Scientist: The target is a phage small terminase subunit, or one domain of it: MNKYLKEIILLSKWYNKELTDDEFLEKFKLKKIRYRREVPKIAKEKLKEACTLKNGDMMMYYSSLVFSLVFSSKIDFDEIKDCIEEIITGDWHYDHENIAGAFEDIASPKTIEWVYYLALAHQFEGYEGGIAMARKCIHALGKINTPKSKEKLELLANNLNETEELRESAKRELNRHNFTNKDVE

The starting design is a 90-residue minibinder: SEEDYLRKALEIVERMENMSPKELVEEGKRVAKMPLSPSRSANLLVINSLLNRAQVAVMRLKKIGTEEAKRTVAELKEVIEQVKKKEEAV

A model of the two together, with the target as the first chain:
Amino acid sequence: MNKYLKEIILLSKWYNKELTDDEFLEKFKLKKIRYRREVPKIAKEKLKEACTLKNGDMMMYYSSLVFSLVFSSKIDFDEIKDCIEEIITGDWHYDHENIAGAFEDIASPKTIEWVYYLALAHQFEGYEGGIAMARKCIHALGKINTPKSKEKLELLANNLNETEELRESAKRELNRHNFTNKDVE
Amino acid sequence: SEEDYLRKALEIVERMENMSPKELVEEGKRVAKMPLSPSRSANLLVINSLLNRAQVAVMRLKKIGTEEAKRTVAELKEVIEQVKKKEEAV
């Protein structure tokens, strides 16, 4: 049996909310203290492997771990940029809405272009015919709260090729924020 | 044991890796009909992988757009619905 089967099992339990973040991290390191220091390295390597193999199951589990580590500042988006761009544009998995949700949670100005792309990527339908994913992207842009994210929301609010529901969601989000956070280069 | 149920679930997931869309239709019918495992995680491993792969197949077949592709999309959507109902029972 593959040495990574125990990792996948543990990741699956965490992914399905059978473990809290603390329980997952404690169990992931329980056998060896070095696992804690190696988790970001392993997560990045496995996500890149999933992209190379175009393996949707690996990608689903390891992207969830990677984004959790980005959220806790253990991984920087710059370290995985090429992999993220492959994932958000790839038709070899069905995780785009979950990724949009992770971007909403992280709310990093580094994700603005990726979030904007996903808001319009209707070929990757999720719940509610794709409106749920677009709504998560709109909320992410609002939470990022920068001049660049404001510009993207304005583009969405005025995009006549999109539905009234999407445009109205963007307009509501524009009214909920002051967009005073600093952009990144 | 819990570990045995999870190991069997991963074997099913690995088997799905190379299935064609029509093979996924048949696998989805099997998954929809098989008894739930005592392990919630084992059930969700199989269900999540099947739904992911079936939805990918739907996206790709819609691009092709032939009459055969449309028929297979209809079969996949029916199976996806059956498996989503099973997921609610987990």
């Amino acid at each position: 049996m593959n040495k990574y089967l125990k990792e996948i099992i543990l990741l699956s339990k965490w992914y399905n909310k059978e473990l809290t973040d603390d329980e997952f991290l404690e169990k992931f390191k329980l056998k060896k203290i070095r696992y804690r220091r190696e988790v970001p390295k392993i997560a990045k390597e496995k996500l890149k492997e999933a992209c190379t193999l175009k393996n949707g199951d690996m990608m689903m589990y390891y992207s969830s771990l990677v984004f959790s580590l980005v959220f806790s500042s253990k991984i920087d988006f710059d370290e995985i940029k090429d992999c993220i761009e492959e994932i958000i544009t790839g038709d070899w998995h069905y995780d785009h809405e979950n990724i949009a949700g992770a971007f909403e949670d992280i709310a990093s100005p580094k994700t603005i272009e990726w979030v904007y792309y996903l808001a319009l990527a209707h070929q990757f339908e999720g719940y509610e015919g794709g409106i749920a994913m677009a709504r998560k992207c709109i909320h992410a842009l609002g939470k990022i709260n920068t001049p660049k994210s404001k510009e993207k929301l304005e583009l969405l609010a005025n995009n006549l090729n999109e539905t009234e529901e999407l445009r109205e969601s963007a307009k509501r989000e524009l009214n909920r924020h002051n967009f005073t956070n600093k952009d990144v280069e | 044991s819990e570990e045995d149920y999870l190991r069997k679930a991963l074997e099913i997931v690995e088997r799905m890796e190379n299935m064609s869309p029509k093979e996924l239709v048949e696998e989805g019918k099997r998954v929809a009909k098989m008894p739930l495992s005592p392990s919630r995680s084992a059930n969700l491993l199989v269900i999540n992988s099947l739904l992911n792969r079936a939805q990918v197949a739907v996206m790709r077949l819609k691009k092709i757009g032939t009459e055969e592709a449309k028929r297979t999309v209809a079969e996949l959507k029916e199976v996806i619905e059956q498996v989503k109902k099973k997921e609610e029972a987990v």

Where do they meet?

Colleague: All structures and outcomes here are computed, not measured. The binder's first helix lays two leucines against the target's hydrophobic Leu5, Ile8 and Ile9. Its third helix runs from target Asn16 and Glu18, past Asp57, to a loop spanning Asp91 to Tyr94. Each candidate is compared with the parent sequence, the best design so far.

Scientist: If serine 41 to asparagine goes into the binder, is the complex more or less stable?

Colleague: Far less stable, by prediction. In the third helix, serine rests against target Lys13 and hydrogen bonds to Glu18 through both backbone and side chain. With asparagine, no reliable arrangement emerges, which suggests that this spot needs a small residue.

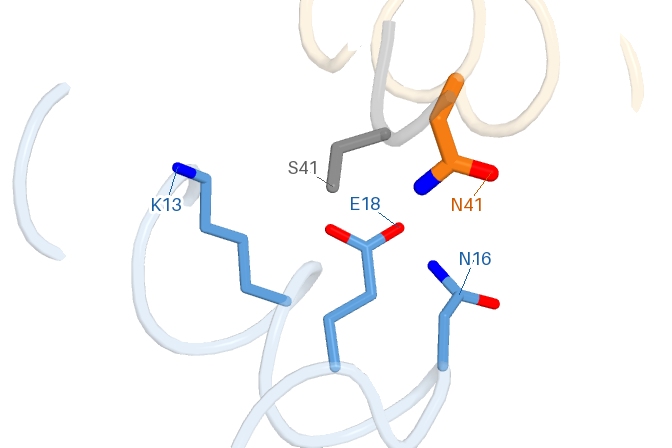
Serine 41 (gray) to asparagine (orange), overlaid on the parent's pose, with target Lys13, Asn16 and Glu18 in blue. Throughout, dashed lines are the polar contacts of just the one model drawn; the text counts only contacts that most of the models share.

Scientist: Would glutamine 55 to valine make the binder hold on more firmly?

Colleague: No, the predicted hold is much weaker. This third-helix glutamine lies against target Tyr94, whereas the valine candidate cannot be placed with confidence. A short, branched side chain may lack the reach to follow that ring.

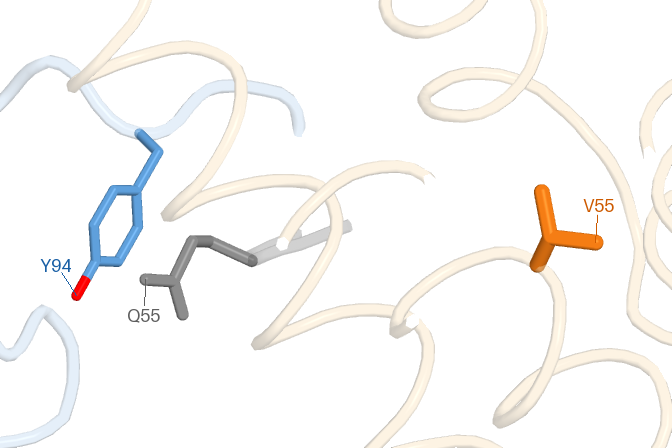
Glutamine 55 to valine, overlaid on the parent's pose beside target Tyr94.

Scientist: Is leucine 44 to histidine likely to hurt the interaction?

Colleague: No, it is expected to stay about the same. Either side chain leans on target Asn16 from the third helix, so this polar neighbour seems to accept both. Without a gain, the parent sequence keeps leucine.

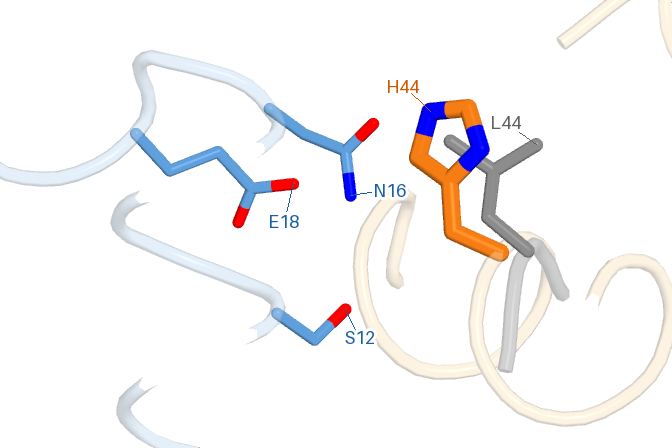
Leucine 44 to histidine, near target Ser12, Asn16 and Glu18.

Scientist: What does leucine 6 to proline do to the complex's stability?

Colleague: Predicted stability falls sharply. Leucine covers target Ile9, and with proline the binder finds no convincing position. Proline lacks a backbone amide hydrogen, so it probably disturbs the first helix as well as giving up hydrophobic surface.

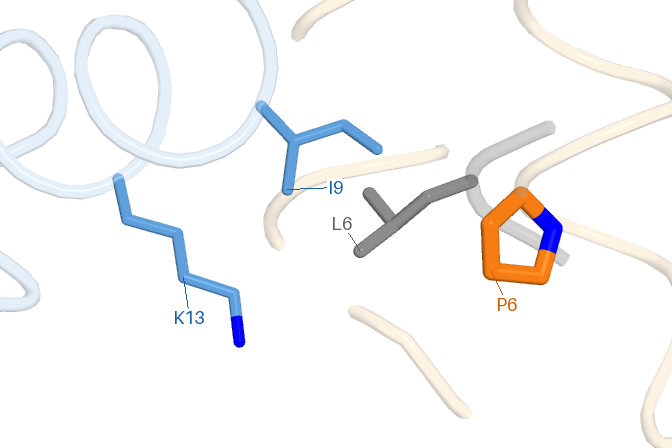
Leucine 6 to proline, overlaid on the parent's pose near target Ile9 and Lys13.

Scientist: Would serine 41 to histidine give a firmer hold?

Colleague: No, a far looser one is predicted, with no dependable binding geometry. Like asparagine, histidine can form hydrogen bonds but is larger than serine. Both results point to limited room beside target Lys13 and Glu18.

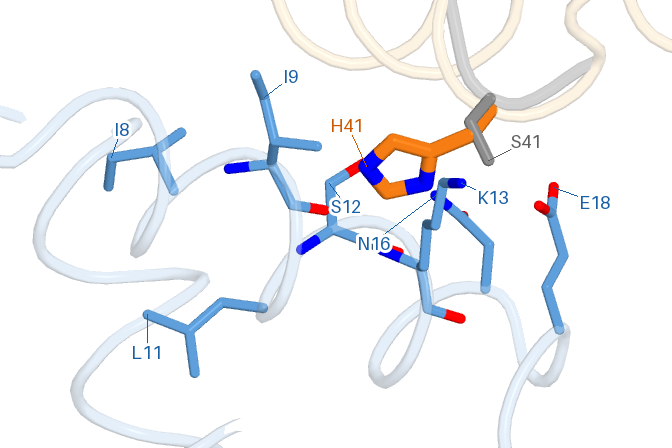
Serine 41 to histidine, overlaid on the parent's pose among target Ser12, Lys13, Asn16 and Glu18.

Scientist: Does glutamate 14 to isoleucine harm the interaction?

Colleague: No, the prediction hardly moves, so glutamate stays. This first-helix residue only grazes target Leu5, and isoleucine makes no consistent contact, so its hydrophobic surface apparently goes unused.

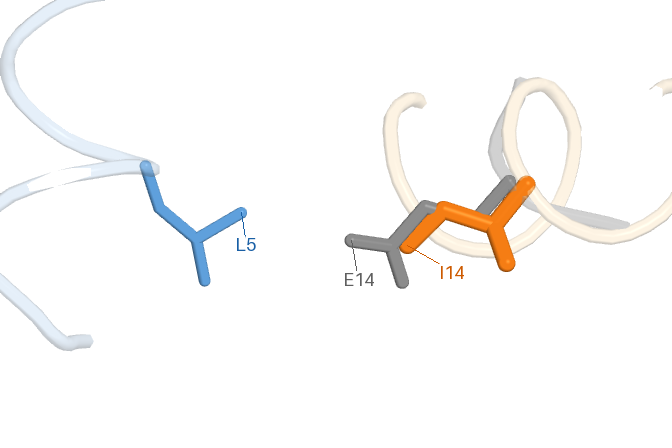
Glutamate 14 to isoleucine, with target Leu5.

Scientist: With glutamate 17 to arginine, is the complex more or less stable?

Colleague: Much less stable, as modelled. This glutamate, also in the first helix, merely brushes target Asn55, yet the replacement leaves the binder's placement uncertain. Reversing the charge may matter, but the contacts do not explain the drop.

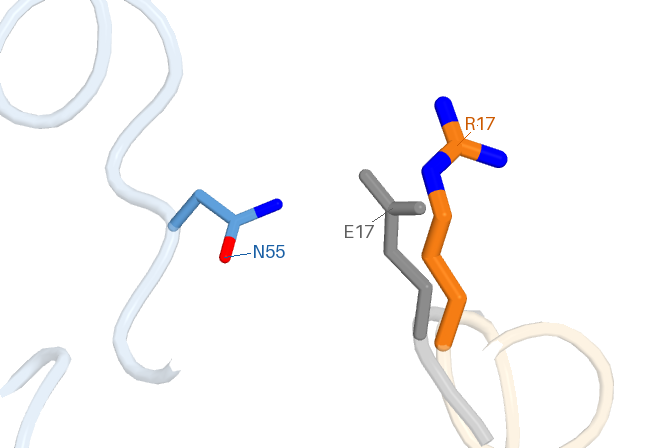
Glutamate 17 to arginine, overlaid on the parent's pose near target Asn55.

Scientist: Would asparagine 52 to leucine tighten the grip?

Colleague: No, the computed grip is far weaker, and no clear pose remains. From the third helix, asparagine touches target Tyr94 and hydrogen bonds to its backbone. Leucine is similar in size, but its side chain cannot make that bond, which likely accounts for the loss.

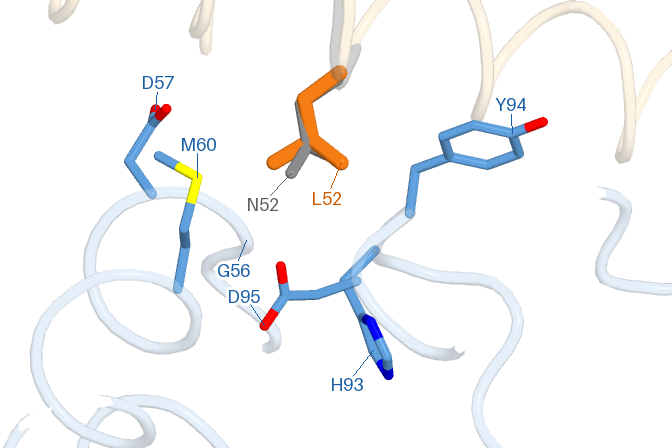
Asparagine 52 to leucine, overlaid on the parent's pose near target Asp57, His93 and Tyr94.

Scientist: Is glutamine 55 to tryptophan likely to hurt?

Colleague: Yes, it is predicted to hurt badly. An aromatic ring could in principle stack on target Tyr94, but this candidate has no trustworthy placement. Since valine also fares poorly, glutamine's slender, flexible, polar side chain may be what fits.

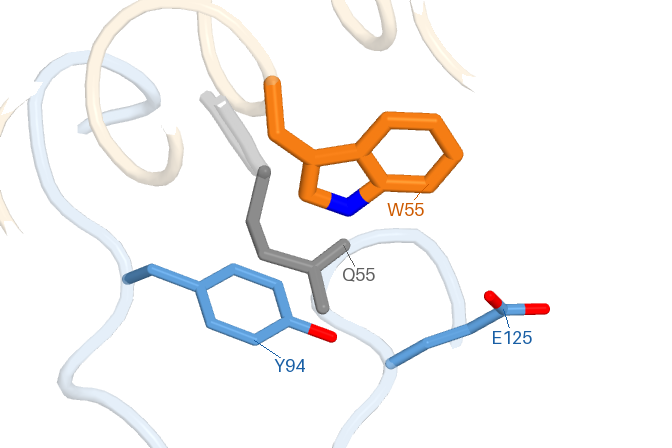
Glutamine 55 to tryptophan, overlaid on the parent's pose beside target Tyr94 and Glu125.

Scientist: How stable is the complex with methionine 59 to asparagine?

Colleague: About equally stable in the prediction, so the parent sequence stands. Methionine, in the third helix, nestles against target Asp91, Tyr94 and Phe124, while asparagine just skims Tyr94 and Gln123. Binder Lys77, Ile80 and Glu81 pick up contacts with target Tyr127, perhaps compensating.

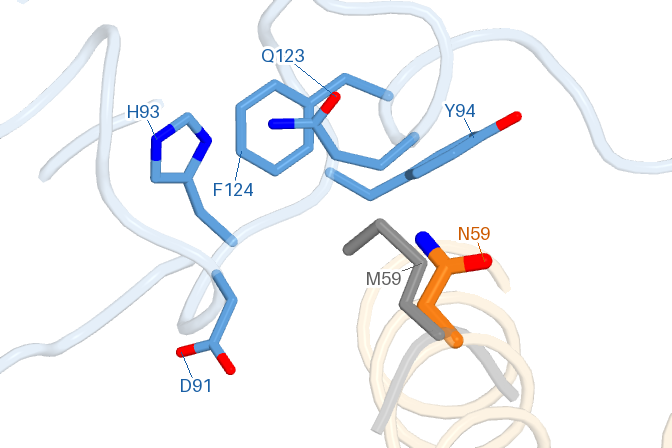
Methionine 59 to asparagine, with target Asp91, Tyr94, Gln123 and Phe124.

Scientist: Would the binder hold more firmly with serine 49 to lysine?

Colleague: No, it is expected to hold far less firmly. Serine hydrogen bonds to target Asp57 from the third helix. Lysine forms a salt bridge there, but binder Arg53 loses its own, and binder Glu17 ends up near that same negative aspartate. These costs seem to outweigh the new bridge and some added contacts with the target loop.

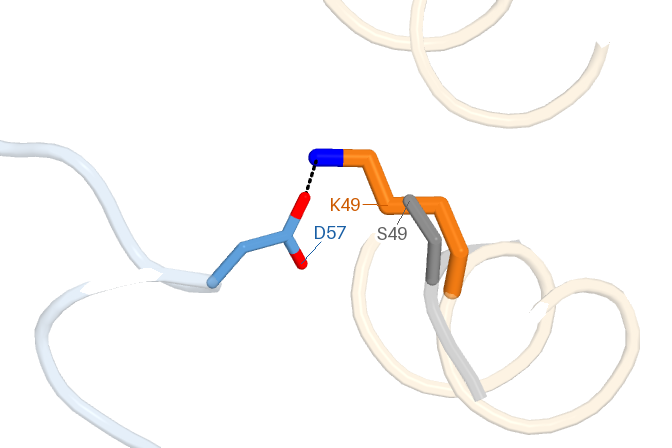
Serine 49 to lysine, beside target Asp57.

Scientist: Does arginine 40 to phenylalanine weaken the interaction?

Colleague: No, the modelled interaction is about the same, and arginine stays. Early in the third helix, it forms a salt bridge with target Glu18 and a hydrogen bond to the Asn16 backbone. Phenylalanine lies against both residues, apparently an even trade of polar bonds for packing.

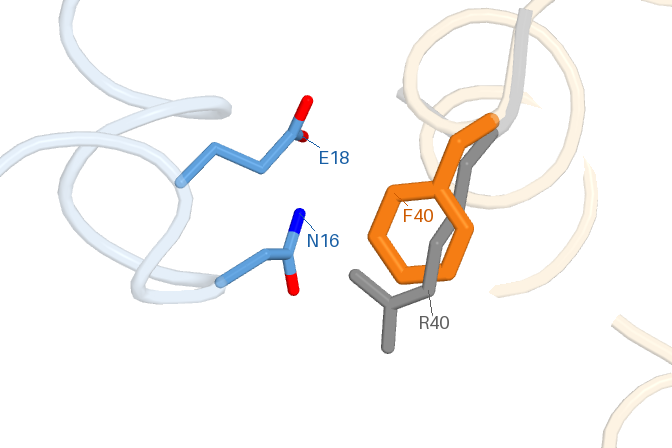
Arginine 40 to phenylalanine, with target Asn16 and Glu18.

Scientist: If methionine 59 to arginine goes in, is the complex more or less stable?

Colleague: More stable, by prediction, and this candidate becomes the parent sequence. Arginine keeps the packing against target Tyr94 and Phe124 and adds hydrogen bonds to the backbone of Asp91 and His93. It plausibly combines the reach that asparagine lacks with the donors that methionine lacks. Binder Lys63 loses its salt bridge to target Asp91, but binder Gln55 and Lys77 now meet target Tyr127, and binder Val56 meets target Tyr94.

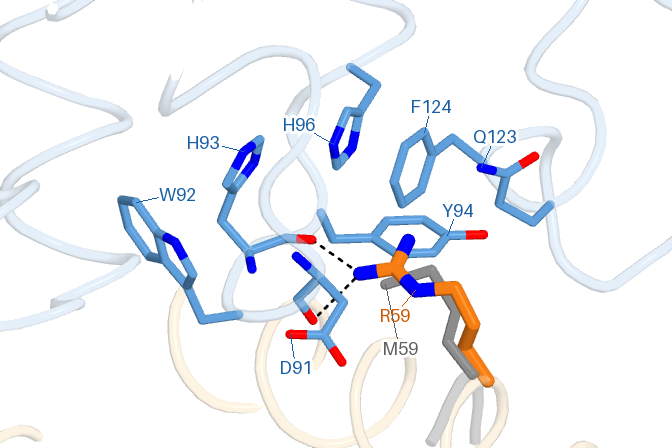
Methionine 59 to arginine, with target Asp91, His93, Tyr94 and Phe124.

Scientist: On that parent sequence, would glutamate 2 to tyrosine give a firmer hold?

Colleague: No, a much weaker one is predicted. This first-helix glutamate forms a salt bridge with target Lys13, despite sitting near the like-charged Glu18. With tyrosine, the binder adopts a different pose, the new residue touching target Ser68 and Phe71 and hydrogen bonding to Asp105. The salt bridge may help set the original orientation.

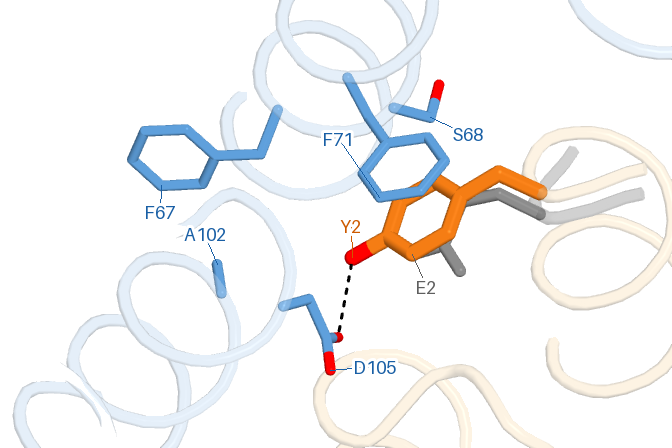
Glutamate 2 to tyrosine, with the parent overlaid on the new pose near target Ser68, Phe71 and Asp105.

Scientist: Is leucine 6 to phenylalanine likely to hurt the interaction?

Colleague: No, it is predicted to help, and the replacement is kept. Phenylalanine still covers target Ile9 and also reaches Ser12, so the larger ring probably fills this surface better. Binder Glu3 takes over from Leu10 against target Leu5. Binder Ser41 likewise takes over from Leu45 against target Ser12, and gains a hydrogen bond to target Asn16.

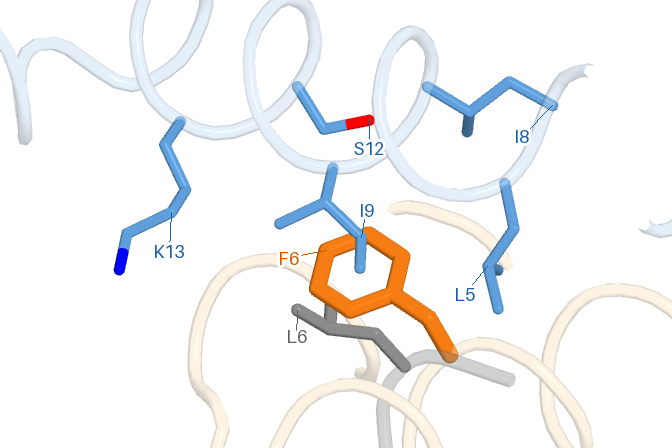
Leucine 6 to phenylalanine, with target Leu5, Ile8, Ile9, Ser12 and Lys13.

Scientist: Which candidate ranks best overall?

Colleague: The one carrying methionine 59 to arginine and leucine 6 to phenylalanine. Its interface is confidently predicted, and it ranks far above the start: SEEDYFRKALEIVERMENMSPKELVEEGKRVAKMPLSPSRSANLLVINSLLNRAQVAVRRLKKIGTEEAKRTVAELKEVIEQVKKKEEAV

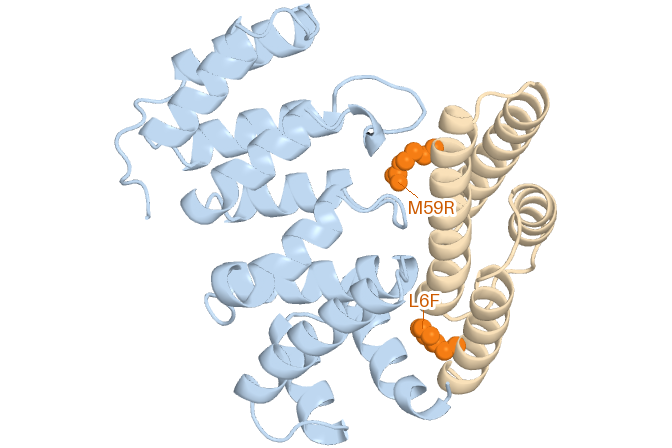
The final complex, with the target pale blue, the binder pale orange, and binder Phe6 and Arg59 as orange spheres.

Scientist: So what does this target want from a binder?

Colleague: The predictions favor a large hydrophobic ring at binder position 6, over target Ile9 and Ser12, and a long hydrogen bond donor at 59, reaching the target loop's backbone. They also favor keeping the binder's negative Glu2 by target Lys13, small Ser41 by target Glu18, Ser49 and Arg53 sharing target Asp57, and flexible Gln55 on target Tyr94. Binder Asn52 matters in the starting design, though it is not among the final contacts. Positions 14, 40 and 44 tolerate the replacements tried.

They disfavor proline at 6, extra bulk at 41, valine or tryptophan at 55, leucine at 52, a competing positive charge at 49, and losing the negative charge at 2 or reversing it at 17.